The target is a bacterial ATP-dependent 6-phosphofructokinase, the glycolytic enzyme that phosphorylates fructose 6-phosphate. The site spans helices, strands and loops, with nonpolar side chains bordered by charged ones.

Target sequence: MRLGVLTSGGDAPGMNAAIRAVVKAANYNNIEVIGIKRGYQGLIDGDIQRLTSLDVEEISDKGGTILKTARCLEFVEELGRRKALELLKKLDIDALVVIGGEGSFRGAEKLHELGIKVIGIPGTIDNDLAYTDYSIGFDTTLNTVLECIGKIRDTDYSHDKTTIVEVMGRYCGDLALYSALAGGGEIISTPEKKLDFDTICSKLRLRMSNGKKDNIVIITERMYDLQELQKYIEEKLKISVRTTVLGFIQRGGNPSAFDRVLASKMGIRAVDLLISGYSGRAVGVKNNKIIDVELENVNTEVNVKQDNYNILDVLLH

The starting design is a 64-residue minibinder with two helices: RKLSWKEPLELFLRMLDEYHRSFSSGSGSGSSSDESDDEFWDRLNKLLEEFEKQYEEQEEEESR

Computed backbone of the complex, before any changes:
Amino acid sequence: MRLGVLTSGGDAPGMNAAIRAVVKAANYNNIEVIGIKRGYQGLIDGDIQRLTSLDVEEISDKGGTILKTARCLEFVEELGRRKALELLKKLDIDALVVIGGEGSFRGAEKLHELGIKVIGIPGTIDNDLAYTDYSIGFDTTLNTVLECIGKIRDTDYSHDKTTIVEVMGRYCGDLALYSALAGGGEIISTPEKKLDFDTICSKLRLRMSNGKKDNIVIITERMYDLQELQKYIEEKLKISVRTTVLGFIQRGGNPSAFDRVLASKMGIRAVDLLISGYSGRAVGVKNNKIIDVELENVNTEVNVKQDNYNILDVLLH
Amino acid sequence: RKLSWKEPLELFLRMLDEYHRSFSSGSGSGSSSDESDDEFWDRLNKLLEEFEKQYEEQEEEESR
Repeated sequence: MRLGVLTSGGDAPGMNAAIRAVVKAANYNNIEVIGIKRGYQGLIDGDIQRLTSLDVEEISDKGGTILKTARCLEFVEELGRRKALELLKKLDIDALVVIGGEGSFRGAEKLHELGIKVIGIPGTIDNDLAYTDYSIGFDTTLNTVLECIGKIRDTDYSHDKTTIVEVMGRYCGDLALYSALAGGGEIISTPEKKLDFDTICSKLRLRMSNGKKDNIVIITERMYDLQELQKYIEEKLKISVRTTVLGFIQRGGNPSAFDRVLASKMGIRAVDLLISGYSGRAVGVKNNKIIDVELENVNTEVNVKQDNYNILDVLLH
Repeated sequence: RKLSWKEPLELFLRMLDEYHRSFSSGSGSGSSSDESDDEFWDRLNKLLEEFEKQYEEQEEEESR
């Protein structure tokens, strides 16, 4: 067996730790690993690198990915996928480990339909895959967001300011929700529990009536026209409001201990599944246990986090 | 040239920290005391927008 590994989609802290775990597990079982650079584009271009235990010895604490990522529009088309299949056959690569988010898993599923053995590892800061409690990179990004908000709050306190902070997550509110649970902000709006403009204003007005003149409003991306929300609050409450879109800095930094351990466990499990004859699956974590599900089922369950919202209501009372 | 996400994050955090320390000292003791709070925040947000633009340009070049 010869194993390919790639990272696809946006960078997530902990991807290198997952690569290391895959290489270490494969080499422990006398399986050669081929790193594929720039995600699915590298499969089409033949941009590969043999990976040994030595090549991955000191990468577990490094952010980004030594394999890099890139968008591959050609892979969306059947012709591009056929080119990728031809390369895999030419290089005698029997199986592929794909580290990425939902889109990366859709790509892996398509290769699986063509007869390639595939295992997905959830590497995304968004935490937007319902089958798993956590994806690799979420905890590190949460810590980064809290650090950014902490610096913003220091200036808001000194200036009696209200700041709207937009965080990532795509359509998943977990970064905003967990930031608030960790004490990062006082008014939170997420895709799962979206506040209208008047509700945001009412919450701010109540805080102001209690003498709180510095406020952090945390929102998930893609929810509002941010200028419209800012102007509405300023007009309604007669206050100055600042906005900050954190953007891609949320992908920065070195992986946390949590993400490094999670990546190590998932990487080893991915190889163990392939050795045991399983394919077309994604690894994950549920109730502190490493699990796997069929790739086609990674978003078939709804993960309602009502208990967390109930806890938040108590903390923000 | 590839944009390293670590450097933009570190610059963002440093700018906020330096601004806060400058304000807390109550002085222009080595910083520009002429910059208003609104001007600082505008400059900070323009930096974030520049990082996003550079990332988008880099991604387009690598997709070829």

Every structure and every effect on binding here comes from computational prediction, and none is measured.

## Trial 1: L48N

Does L48N, in the binder's second helix, impair binding? Yes, predicted binding is impaired, and leucine stays. L48 rests against target I249, while the asparagine cannot be placed reliably. A polar amide is probably a poor partner for that hydrocarbon side chain.

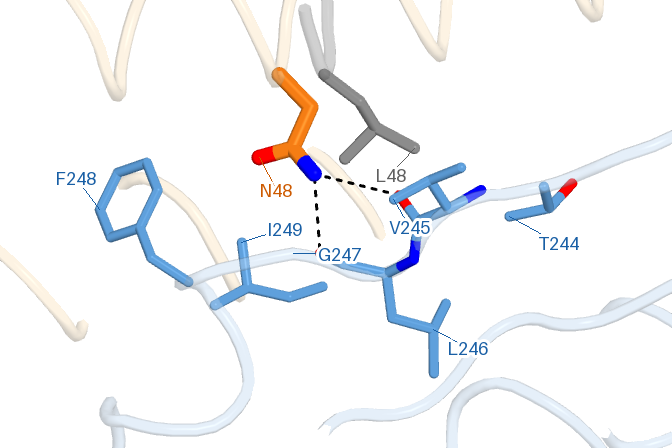
L48N, with the old side chain gray, the new one orange and target residues T244 through I249 blue. These views use one predicted model apiece and draw its polar contacts as dashes; the text follows the consensus of the predictions, so the two can differ.

## Trial 2: F23I

Should we prioritize F23I, in the first helix, when choosing binders to make? Yes, predicted binding rises, and the mutation enters the working design. Phenylalanine touches target S158 and H159; isoleucine keeps both and adds T155. Its smaller, branched shape may fit this edge of the site more closely.

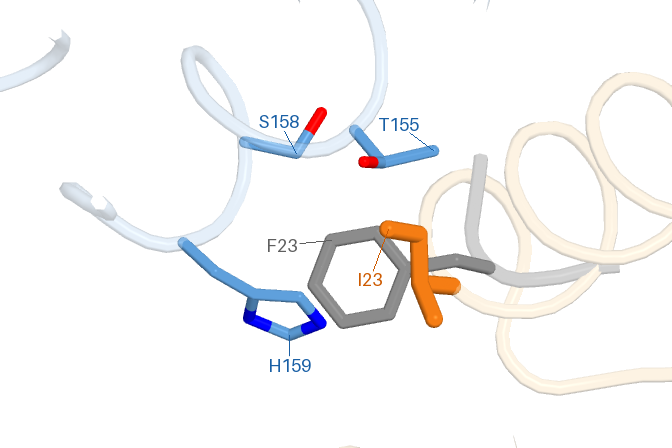
F23I beside target T155, S158 and H159.

## Trial 3: S33A

Would S33A, in the connecting loop, compromise the binder's hold? Unlikely; the modelled hold stays about the same, and serine remains. Neither side chain touches the target consistently. Elsewhere, binder L3 gains packing against target F248 as binder E52 loses it.

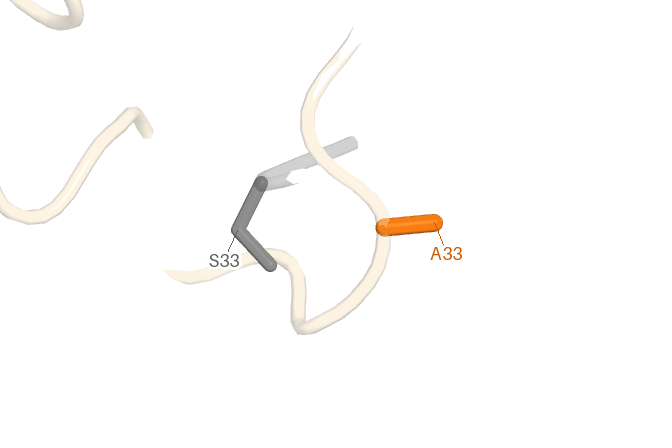
S33A, with no target residue near enough to draw.

## Trial 4: E59D

Judge E59D, in the second helix: does binding drop? No, it is predicted to hold steady, and glutamate stays. E59 only grazes target R71, whereas aspartate forms a salt bridge with it. Binder E52 meanwhile loses its packing against target F248. The changes may cancel, or the bridge may be worth little in competition with water.

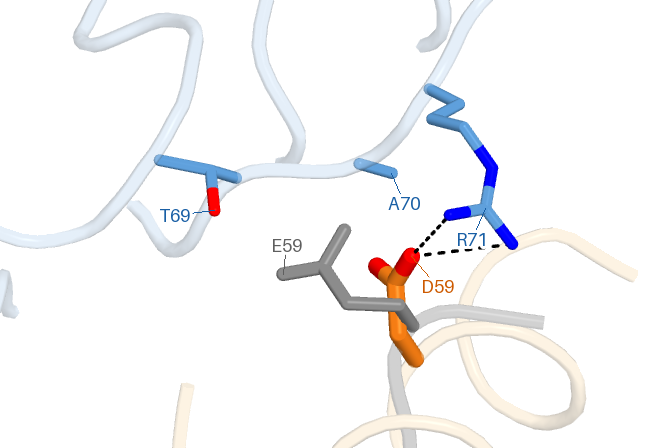
E59D near target T69, A70 and R71.

## Trial 5: W5P

Would W5P, early in the first helix, be expected to raise or lower binding? Raise it, most likely, and it joins F23I in the working design. Proline touches target F248, R251 and G252, just as tryptophan does. Binder L3 now reaches target F248 and binder L9 reaches target G252, though binder I23 leaves target H159. Proline is often tolerated at the start of a helix, and its compact ring may let its neighbours settle closer.

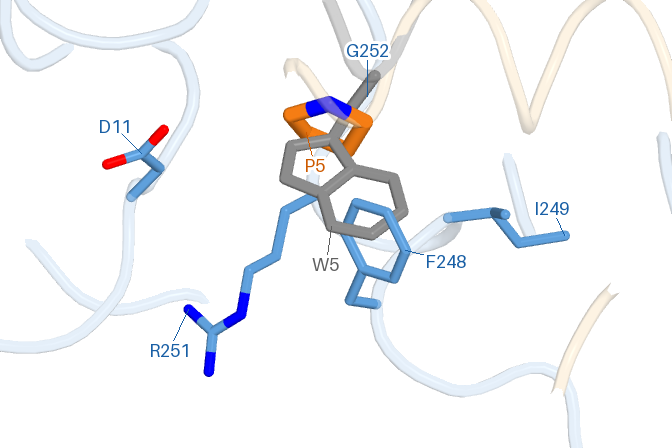
W5P among target D11, F248, I249, R251 and G252.

## Trial 6: R64L

Does R64L, at the binder's C-terminus, impair binding? Yes, the prediction is weaker binding, so arginine stays. Neither residue has a lasting target contact, but binder S63 loses its packing and backbone hydrogen bond with target R71, and binder E52 stops packing against target F248. New contacts, from binder K2 to target D11 and T69 and from binder I23 to target H159, apparently do not compensate. The effect seems indirect, perhaps a shift in pose.

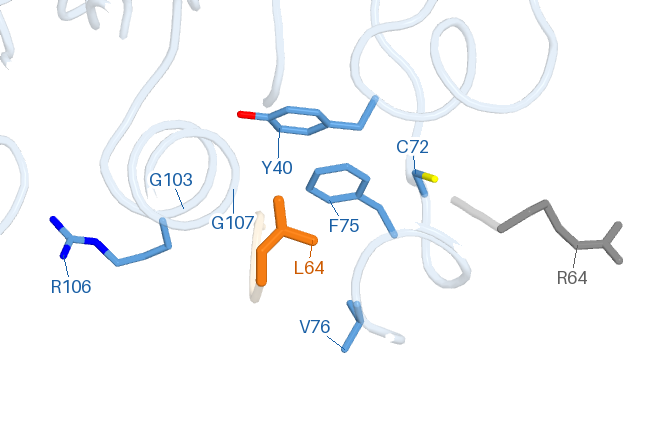
R64L, with the old binder laid onto the new pose, near target residues including Y40, F75 and R106.

## Trial 7: K6Q

Should we prioritize K6Q, in the first helix? There is no particular reason to; predicted binding is essentially unchanged, and lysine remains. K6 brushes target G252 and N254, while glutamine hydrogen-bonds to the backbone of G253. Binder N45 gains a hydrogen bond to target T244, and binder S63 loses packing against target R71. The new bonds may merely replace bonds to water.

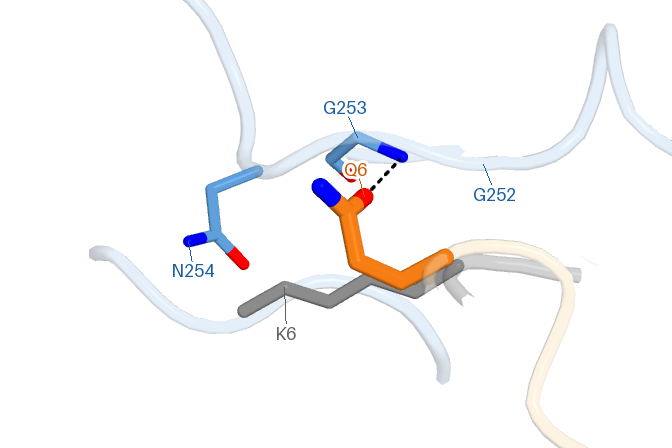
K6Q beside target G252, G253 and N254.

## Trial 8: E52Q

Would E52Q, in the second helix, compromise the hold? Unlikely; the hold is predicted to tighten, and the working design takes it on. Both side chains lie against target F248 and hydrogen-bond to its backbone, so the contacts do not explain the gain. Possibly a neutral amide is easier than a carboxylate to shield from water beside that ring.

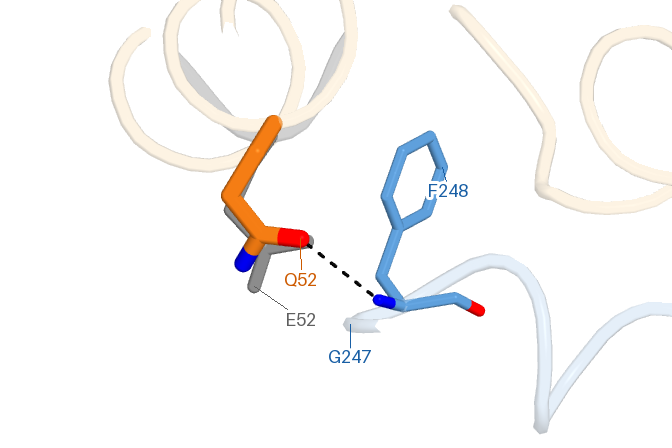
E52Q beside target G247 and F248.

## Trial 9: D34E

Consider D34E, in the connecting loop: does binding drop? No, computed binding holds about level, and aspartate stays. The mutation lengthens the side chain and preserves its charge, and neither version settles against the target.

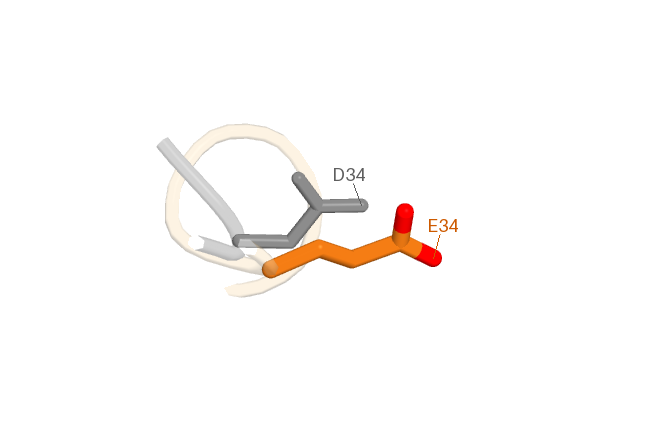
D34E, with no target residue close enough to show.

## Trial 10: L16R

Would L16R, in the first helix, raise or lower binding relative to the working design? Lower it sharply, by prediction, so leucine stays. L16 lies against target K151, and arginine finds no well-defined placement. A longer, positively charged side chain beside that lysine probably brings both crowding and repulsion.

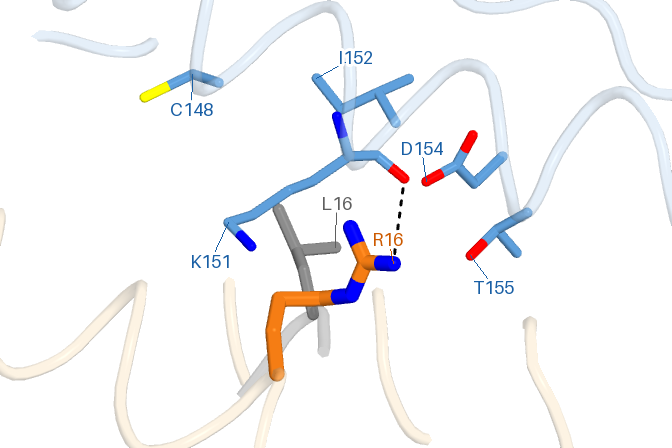
L16R among target C148, K151, I152, D154 and T155.

## Trial 11: F51N

Does F51N, in the second helix, impair binding? Yes, modelled binding weakens, and phenylalanine is kept. Asparagine still touches target F248, as F51 does, and binder L13 gains contact with target K151. A small amide, however, probably offers the target's ring much less than another aromatic ring can.

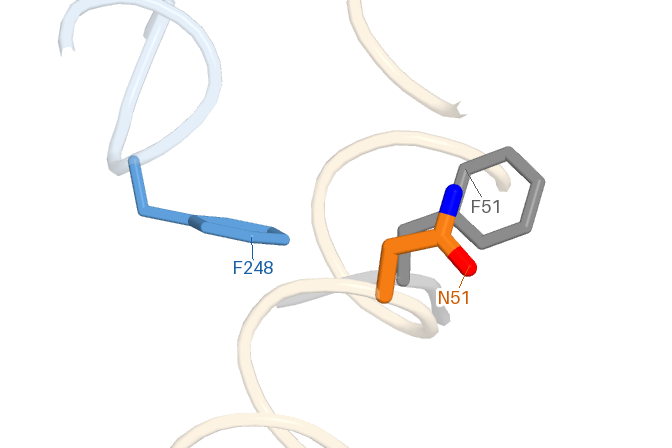
F51N beside target F248.

## Trial 12: L48N

Should we prioritize L48N now that the working design carries F23I, W5P and E52Q? No, predicted binding falls, and leucine remains. Asparagine trades packing against target I249 for hydrogen bonds to the backbone of V245 and L246. Binder L13, L16 and W41 gain packing, but W41 loses its bond to the target T243 backbone, and binder F51 leaves target F248. Polar bonds seem a poor substitute for the nonpolar fit here.

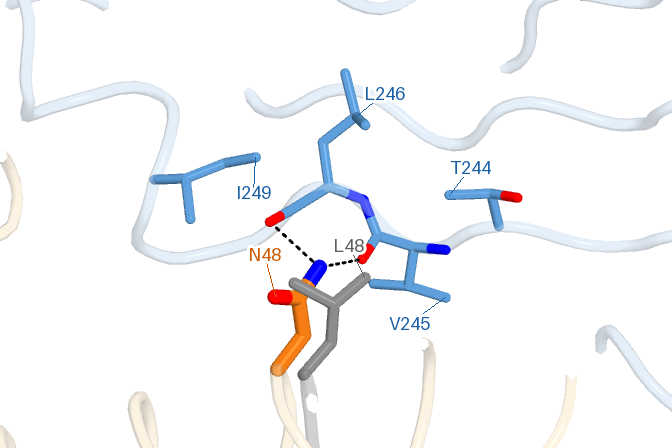
L48N near target T244, V245, L246 and I249.

## Trial 13: E59Q

Would E59Q compromise the hold? Unlikely; the predicted hold is much the same, and the mutation is set aside. In this working design, the second-helix glutamate has no consistent target partner, and glutamine only skims target T69. As with aspartate, little appears to depend on the choice.

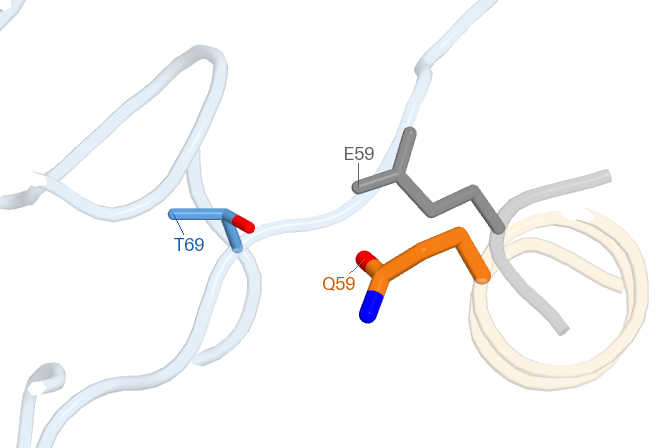
E59Q near target T69.

## Trial 14: F12L

Judge F12L, in the first helix: does binding drop? Yes, it is predicted to drop, so phenylalanine stays. Its ring spans target C148, L246 and I249, whereas leucine reaches only I249. Binder L48 also loses target I249, although binder P5, L13 and L16 pick up contacts. This position seems to need size as well as nonpolar character.

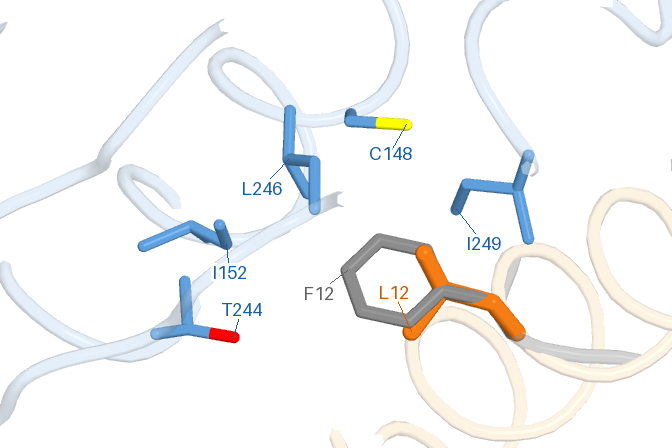
F12L among target C148, I152, T244, L246 and I249.

## Trial 15: Y55E

Would Y55E, in the second helix, be expected to raise or lower binding? Lower it, by a large predicted margin, and tyrosine stays. Both residues touch target F248, but with glutamate, binder P8 and F51 lose that ring and binder W41 loses its bond to the target T243 backbone. Gains elsewhere, including a salt bridge from binder E59 to target R71, do not rescue it. The charge probably disrupts the nonpolar cluster around target F248.

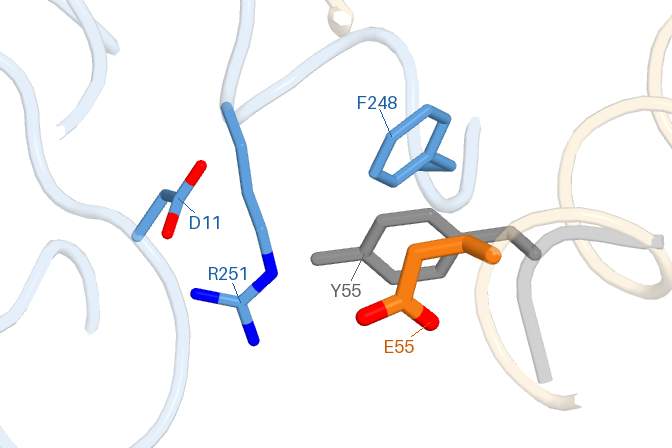
Y55E near target D11, F248 and R251.

## Trial 16: P5M

Does P5M, early in the first helix, impair binding? Yes, predicted binding suffers greatly, and proline stays. Methionine keeps contact with target F248 but loses R251 and G252, which both proline and tryptophan reach. A rigid ring may sit here better than a flexible chain, with the compact proline fitting best.

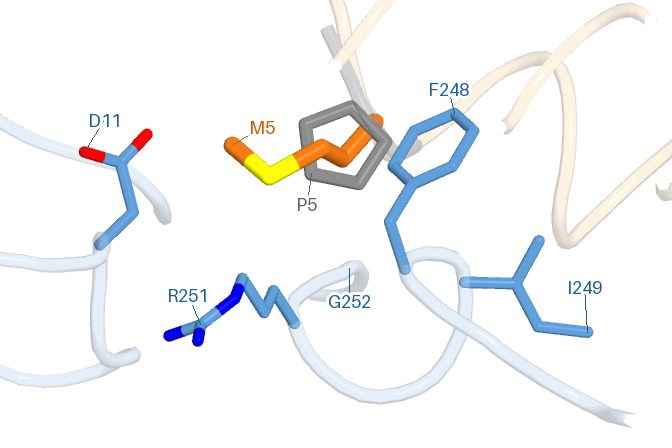
P5M among target D11, F248, I249, R251 and G252.

## Trial 17: I23Q

Should we prioritize I23Q, in the first helix? Not especially; computed binding is about the same, and isoleucine remains. I23 now rests against target T155 and Y157. Glutamine gives up the threonine but keeps the tyrosine and hydrogen-bonds to it, plausibly an even trade.

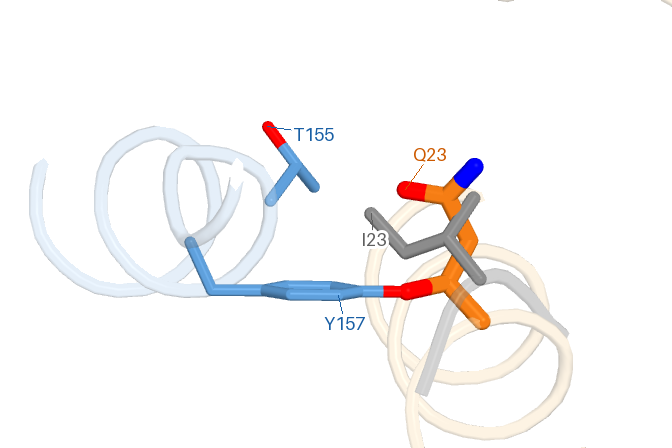
I23Q beside target T155 and Y157.

## What this target wants

The best design carries W5P, F23I and E52Q. Its interface is modelled with confidence, and it is predicted to bind far better than the start.

Final sequence: RKLSPKEPLELFLRMLDEYHRSISSGSGSGSSSDESDDEFWDRLNKLLEEFQKQYEEQEEEESR

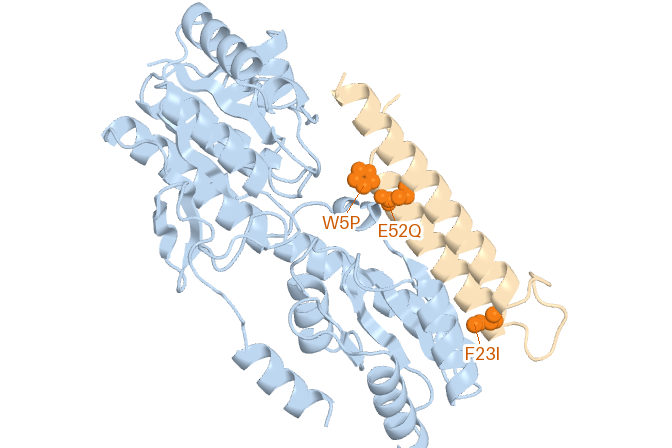
The final complex, with the target pale blue, the binder pale orange and the side chains changed by W5P, F23I and E52Q as orange spheres.

The predictions favor a largely nonpolar face around target F248 and I249. On the binder, that means aromatic F51 and Y55, neutral Q52 and compact P5 around the target's phenylalanine, with large F12 and aliphatic L48 against its isoleucine. Beside target K151, they strongly prefer leucine to arginine at binder position 16. Binder position 23 does better with isoleucine than phenylalanine and also accepts glutamine.

Modelled salt bridges join binder D17 to target K151 and binder D37 to target K161 and R242, while binder W41 and N45 bond to the target T243 backbone, though no trial tests these positions. The substitutions tried at binder positions 6, 33, 34 and 59 make little predicted difference, but arginine is favored over leucine at 64 despite lacking a steady contact. Above all, the predictions argue against shrinking binder F12, putting methionine at position 5, or replacing the central nonpolar side chains with polar or charged ones, even when new hydrogen bonds or salt bridges appear.